User: What kind of surface does this 64-residue minibinder cover on its target, a bacterial carbon monoxide dehydrogenase protein?

Target: MLQLSGEVELTHPPDQVWTSLADPAFLAQCLPQLESVQQDAAGRLMCRVRPGLSFVKGTLKVTLDLRDQQPPDSIRICIHSKGIGASASVETAVALSPCVAGTQLNWTAEVTQLGGLLKPIGHSLISAAAQKVIAEGWATFKERLP

Starting binder: NPFYHGFFGFLLDLIFAAIGFAYARKYRKKMEKNGDYSEESKKKLKKMLREAREYYDKFMKLAQ

This is the structural model for those sequences.
């Protein structure tokens, strides 16, 4: 059970950060190679992403599920990916607090499931690489704030 | 656009690399079973490995 964490400082006030953080459409725009977005009856975003592999047909279905919202303070973001013989799930918890510069965002993330072609990789091999990649993801979020 | 930076990009880079290597391994085994060592098949295998390696290298560069 590996948990990753980090923090990022944002210049927007917490309420303004919250508006973007709790917007599934905004979060979906951070997905690379997005082909389609649909929202189901429960409000979850269902996205399709095509791998850039010339010899692979099909798409990955990526589900974004926003849970446990406590505006404007905290949220959980659950990401599930499935398709082309692979699956992966990540659960992220985000907490916002005011600071002198604007907002301090504290995040945690956990890879909760790896399936199919990804299963031999294992959770422990991922964790050092994932820390940096997730921090870059929050840097992208920061760049896209209105 | 290729992979963008972001929380989801790491997951997709790794998934795409794993898929690519799995397909390349399957293709190589098929070549061996059929005795197909033609230059066309070897070139296809090299391309598959190169594409998968590109995603793996992106993942590893971010991990450093």
């Amino acid at each position: 059970m590996l948990q990753l964490s980090g923090e990022v400082e944002l210049t927007h006030p917490p309420d303004q950060v919250w508006t973007s953080l709790a917007d599934p459409a905004f979060l979906a725009q951070c997905l690379p190679q997005l082909e389609s977005v649909q929202q189901d009856a429960a409000g979850r975003l269902m996205c399709r992403v095509r791998p850039g592999l010339s010899f692979v047909k099909g798409t990955l279905k990526v589900t974004l599920d926003l849970r446990d919202q406590q505006p404007p303070d905290s949220i959980r973001i659950c990401i599930h990916s499935k398709g082309i013989g692979a699956s992966a799930s990540v659960e992220t918890a985000v907490a916002l607090s005011p600071c002198v510069a604007g907002t301090q965002l504290n995040w945690t993330a956990e890879v909760t499931q790896l399936g199919g072609l990804l299963k031999p990789i294992g959770h422990s091999l991922i964790s050092a690489a994932a820390q940096k990649v997730i921090a870059e993801g929050w840097a992208t979020f920061k760049e896209r704030l209105p | 656009n290729p992979f963008y930076h972001g929380f989801f990009g790491f997951l997709l880079d790794l998934i795409f690399a794993a898929i690519g290597f799995a397909y390349a391994r399957k293709y190589r085994k098929k070549m061996e079973k059929n005795g197909d060592y033609s230059e066309e098949s070897k070139k296809k295998l090299k391309k598959m490995l190169r594409e998968a390696r590109e995603y793996y290298d992106k993942f590893m560069k971010l991990a450093q």

Advisor: A largely hydrophobic one. The binder's first helix lies among target side chains such as L31, L60, I79 and I134, while its second meets the G52 to F55 loop and the helix carrying A129. All structures and binding changes here come from a computational model, with nothing measured. Each mutant is compared with the template, the best design so far.

User: What do the binder replacements N1S and H5L do? N1 has no lasting target contact, and H5 only grazes target C30.

Advisor: The mutant ranks higher and becomes the template. S1 stays free and L5 merely brushes target G137, so the contacts leave the gain unexplained.

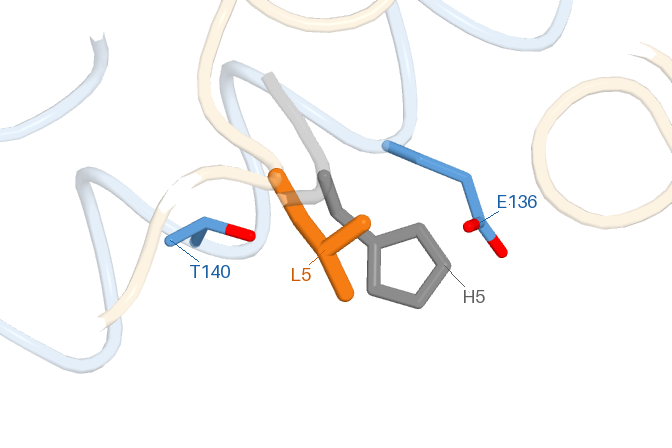
H5L beside target E136 and T140, with the old side chain gray, the new one orange and target residues blue. Here and below, any dashes link polar atoms that lie close in one sampled model; the text goes by what most predictions agree on, which may be fewer bonds.

User: What about L5Q with E51H? L5 brushes target G137, while E51 rests against target S54 and F55 and hydrogen-bonds to the side chain and backbone of S54.

Advisor: This mutant is far less likely to bind, by the model, which cannot place it reliably. There are no new contacts to interpret. Histidine may fail to reproduce glutamate's hydrogen bonds, though the pair doesn't isolate that effect.

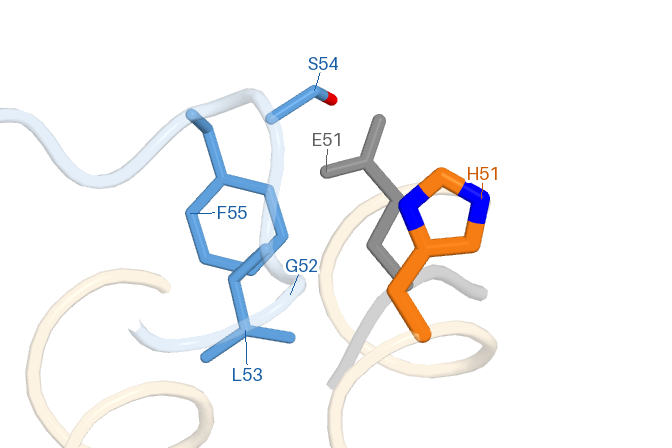
E51H with target G52, L53, S54 and F55.

User: And K26R with F59T? K26 is clear of the target, and F59 leans on target A129.

Advisor: The ranking is essentially unchanged, so the template stays. Neither R26 nor T59 keeps up a contact, suggesting that the ring at 59 contributes little in this template.

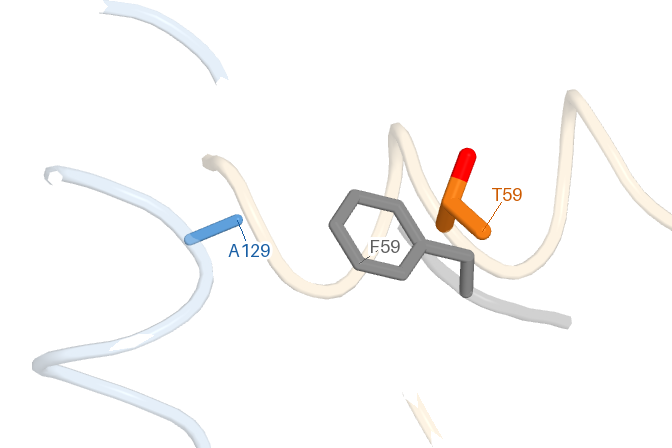
F59T with target A129.

User: Take F7L with I15Q. F7 now lies against target I79, T92 and I134, and I15 just reaches target L60, S81, A88 and L118.

Advisor: The calculation favors the pair, and both are carried forward. L7 meets target V90, A130 and I134. Q15 settles against target L60, A86 and L118 and hydrogen-bonds to S81. Binder Y4, L5 and F8 also gain contacts. A smaller side chain at 7 and a polar tip at 15 may seat the helix better, but their contributions can't be separated.

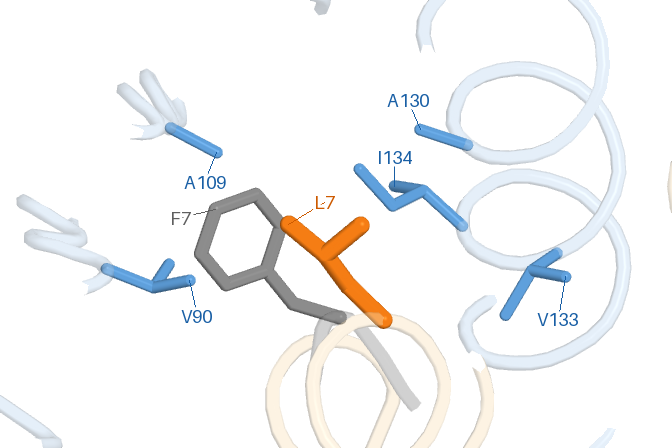
F7L with target V90, A109, A130, V133 and I134, the old binder overlaid on the new pose.

User: How does A22F fare? The alanine touches target L117.

Advisor: It is expected to be a weaker binder and is dropped. F22 still reaches only L117, while binder I19 loses its contact with that leucine. The ring probably crowds its neighbor without finding a new partner.

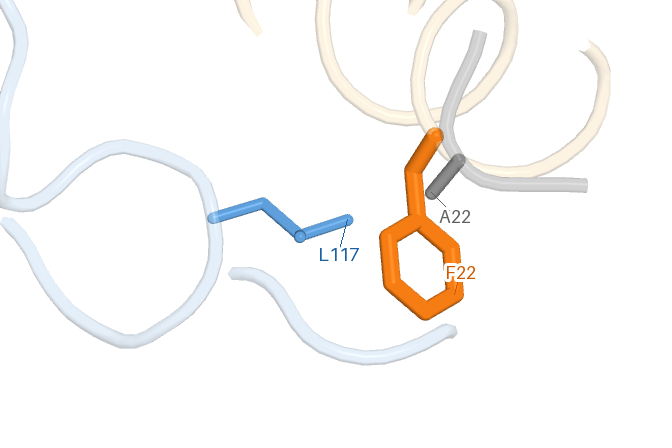
A22F with target L117.

User: What happens with F10V? F10 sits against target I126 and A129.

Advisor: It ranks higher, giving a new template. V10 contacts target A129, A130 and V133, and binder L7 gains target A109 and E110, although a few contacts elsewhere disappear. A compact side chain facing the target helix plausibly lets L7 sit deeper.

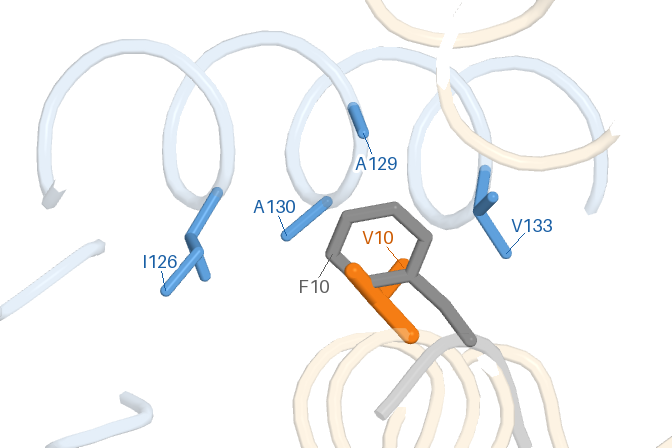
F10V with target I126, A129, A130 and V133.

User: What of M48R with F59L? M48 touches target F55, and F59 now spans target L125, I126 and A129.

Advisor: The calculation disfavors them, and neither is kept. R48 retains F55, while L59 loses I126, though binder V10 picks it up. The cost may be a charge beside an aromatic ring or reduced coverage at 59. Since F59T was tolerated in an earlier template, losing phenylalanine is an uncertain explanation.

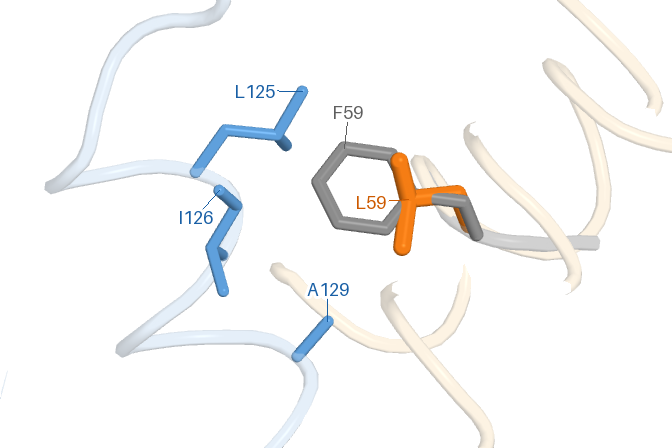
F59L with target L125, I126 and A129.

User: Consider L5D with A22E. L5 contacts target C30 and I79, and A22 contacts target L117.

Advisor: By the model, binding is less likely, so the template stands. D5 keeps only C30, and E22 stays by L117. Binder L7 loses target E110, and binder L11 loses target V111 and L114. Carboxylates are costly to strip of water, so either could be a poor match for these nonpolar neighbors.

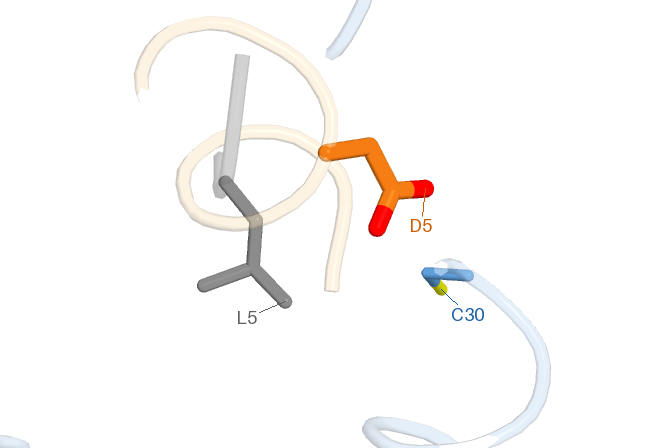
L5D with target C30, the old binder overlaid on the new pose.

User: And Y4I? Binder Y4 nestles among target L21, L27, I77 and V94 and hydrogen-bonds to the backbone of L21.

Advisor: The two rank about level, and tyrosine stays. I4 keeps L27 and I77 but gives up the rest, including the hydrogen bond. Hydrophobic filling seems to be enough here.

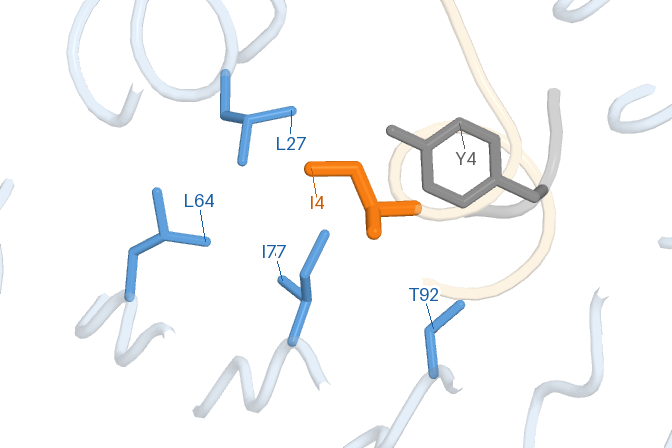
Y4I with target L27, L64, I77 and T92.

User: What about P2F with L7H? P2 touches target C30, and L7 is surrounded by target V90, A109, E110, V111 and A130.

Advisor: This is expected to be a much weaker binder and is set aside. F2 finds no lasting partner. H7 contacts target V90, A109, A130 and I134 and hydrogen-bonds to T92, but loses E110 and V111. That bond may not repay burying a polar ring, and losing proline's contact could add to the cost.

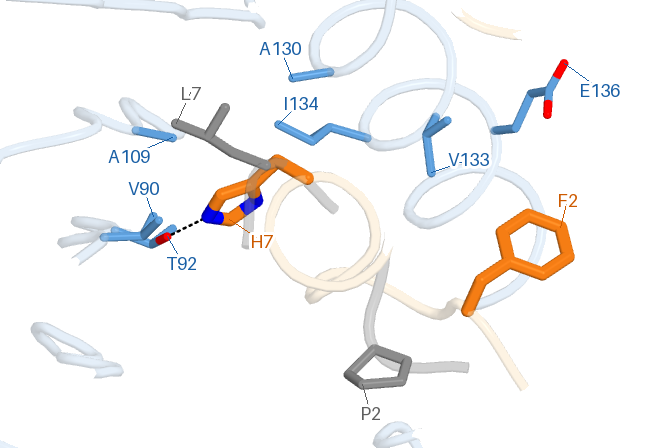
L7H and P2F with target V90, T92, A109, A130, V133, I134 and E136.

User: How about Y4R with L7A? Y4 occupies the site around target L21, L27 and I77, and L7 the one around target V90, A109 and V111.

Advisor: The mutant ranks far lower and is not kept. R4 leaves its site and only skims target C30, V133 and G137, while A7 touches just target I134. Binder F3 also loses target L21 and G137. A charged side chain and a very short one probably leave both hydrophobic sites underfilled.

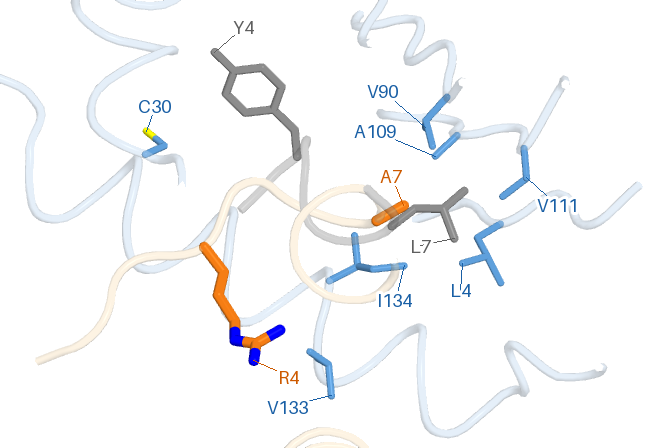
L7A and Y4R with target L4, C30, V90, A109, V111, V133 and I134.

User: What do S1N and V10F do together? S1 is free, and V10 lies against target A129, A130 and V133.

Advisor: They are disfavored by the calculation, so S1 and V10 remain. N1 grazes target F26, C30 and R144. F10 adds target I126, but binder L7 loses target A109, E110 and V111. This mirrors F10V, supporting the idea that bulk at 10 keeps L7 from its site.

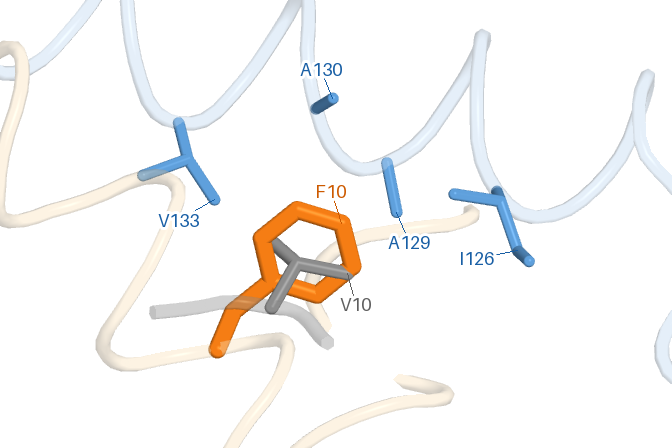
V10F with target I126, A129, A130 and V133.

User: And L5Q with L62N? L5 touches target C30 and I79, and binder L62 touches target A129 and V133.

Advisor: Binding is about as likely as before, by the model, and the template is retained. Q5 keeps C30, and N62 keeps both partners. Binder P2 gains target contacts as F3 loses some. Both positions appear to tolerate neutral polar groups, which points toward E51H as the earlier problem, although the template differed then.

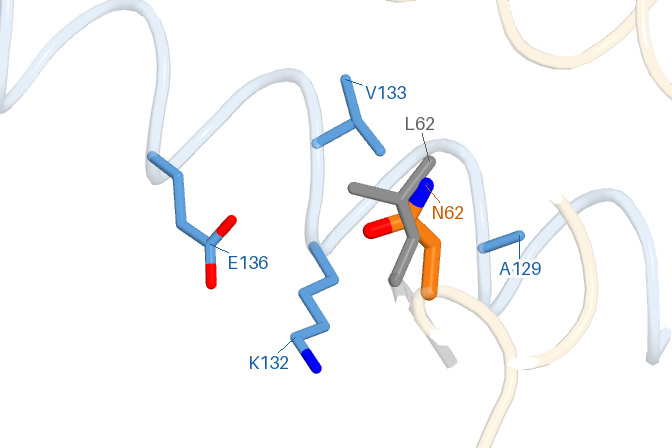
L62N with target A129, K132, V133 and E136.

User: Take F3L with L7T. F3 contacts target L21, G137, W138 and F141, and L7 reaches target V90, A109, E110, V111 and A130.

Advisor: A weaker binder is expected, and neither replacement is adopted. L3 loses L21, and T7 retains only V90 and A130. Threonine is probably too short and polar for this site, though the smaller residue at 3 may share the blame.

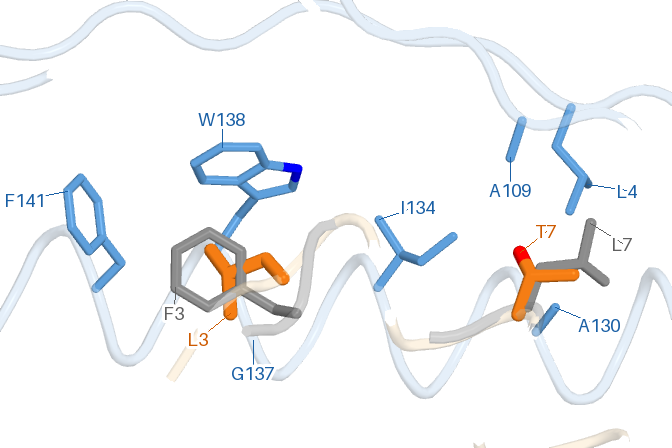
L7T and F3L with target L4, A109, A130, I134, G137, W138 and F141.

User: What about F8W? F8 sits among target L31, V62, I79, S81 and V90.

Advisor: It ranks lower, so phenylalanine stays. W8 keeps those partners except S81. The larger indole probably fits awkwardly in a space that phenylalanine already fills.

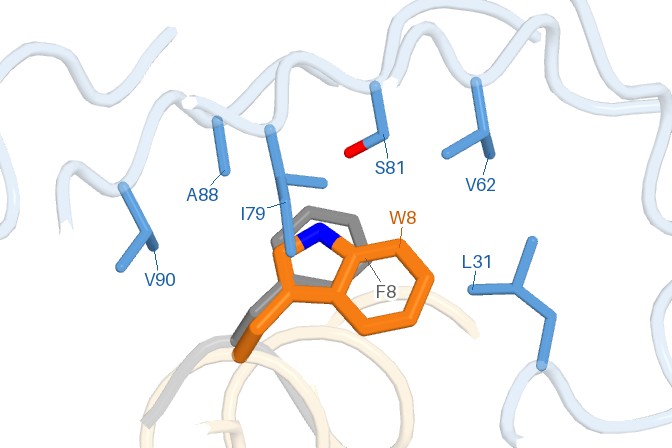
F8W with target L31, V62, I79, S81, A88 and V90.

User: And F16Y with L62M? F16 touches target P51 and L60, and binder L62 touches target A129 and V133.

Advisor: The calculation favors this mutant, which becomes the template. Y16 contacts target P51, G52, L53 and I84 and hydrogen-bonds to the G52 backbone. M62 keeps its partners and adds target K132 and E136, while binder Q15 gains a hydrogen bond to the backbone of target I84. Both the hydroxyl and methionine's longer reach could help, but neither is tested alone.

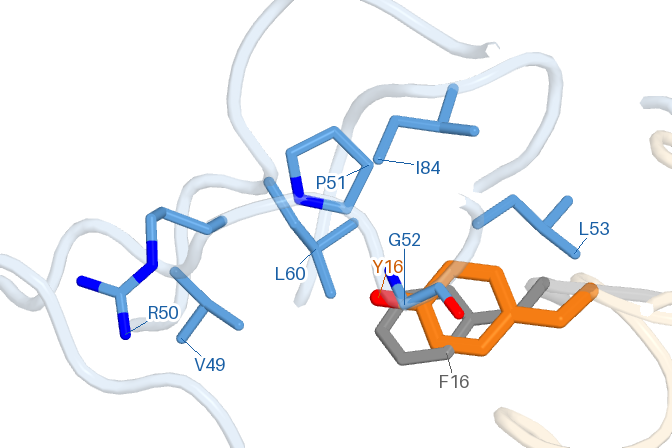
F16Y with target V49, R50, P51, G52, L53, L60 and I84.

User: Which design is best overall?

Advisor: That one, carrying N1S, H5L, F7L, F10V, I15Q, F16Y and L62M. It ranks far higher than the start, and its interface is predicted with confidence.

Final binder: SPFYLGLFGVLLDLQYAAIGFAYARKYRKKMEKNGDYSEESKKKLKKMLREAREYYDKFMKMAQ

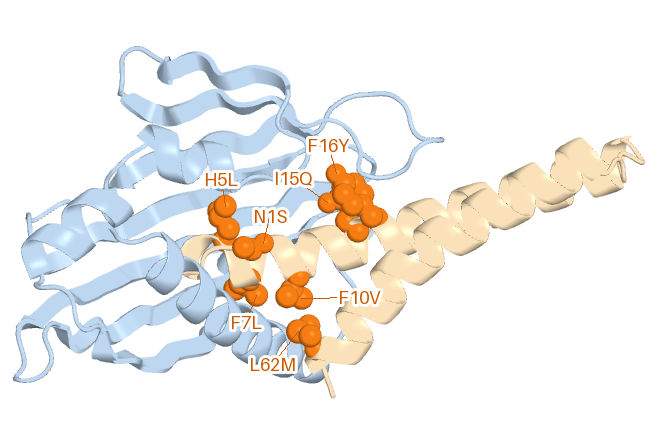
The final complex, with the target pale blue, the binder pale orange and side chains that differ from the start as orange spheres.

User: So what does this target want from a binder?

Advisor: The predictions favor a first helix with well-sized hydrophobic side chains: leucine at 7 against target V90, A109 and V111, phenylalanine at 8 against target L31, V62 and I79, and compact valine at 10 against the target helix. Tyrosine or isoleucine serves at 4, with binder F3, L11, L14 and I19 extending the nonpolar face.

They also favor polar groups that find partners in the target's loops, though the evidence comes from paired replacements. In the final model, binder Q15 hydrogen-bonds to the backbone of target G83 and I84, binder Y16 and Y55 to target G52, and binder K47 and E51 to target S54. Positions 5 and 62 appear more forgiving.

The clearest things to avoid are larger rings at 8, 10 and 22. With less certainty, the predictions also disfavor short or polar residues at 7, arginine at 4, acids at 5 or 22, and histidine in place of E51.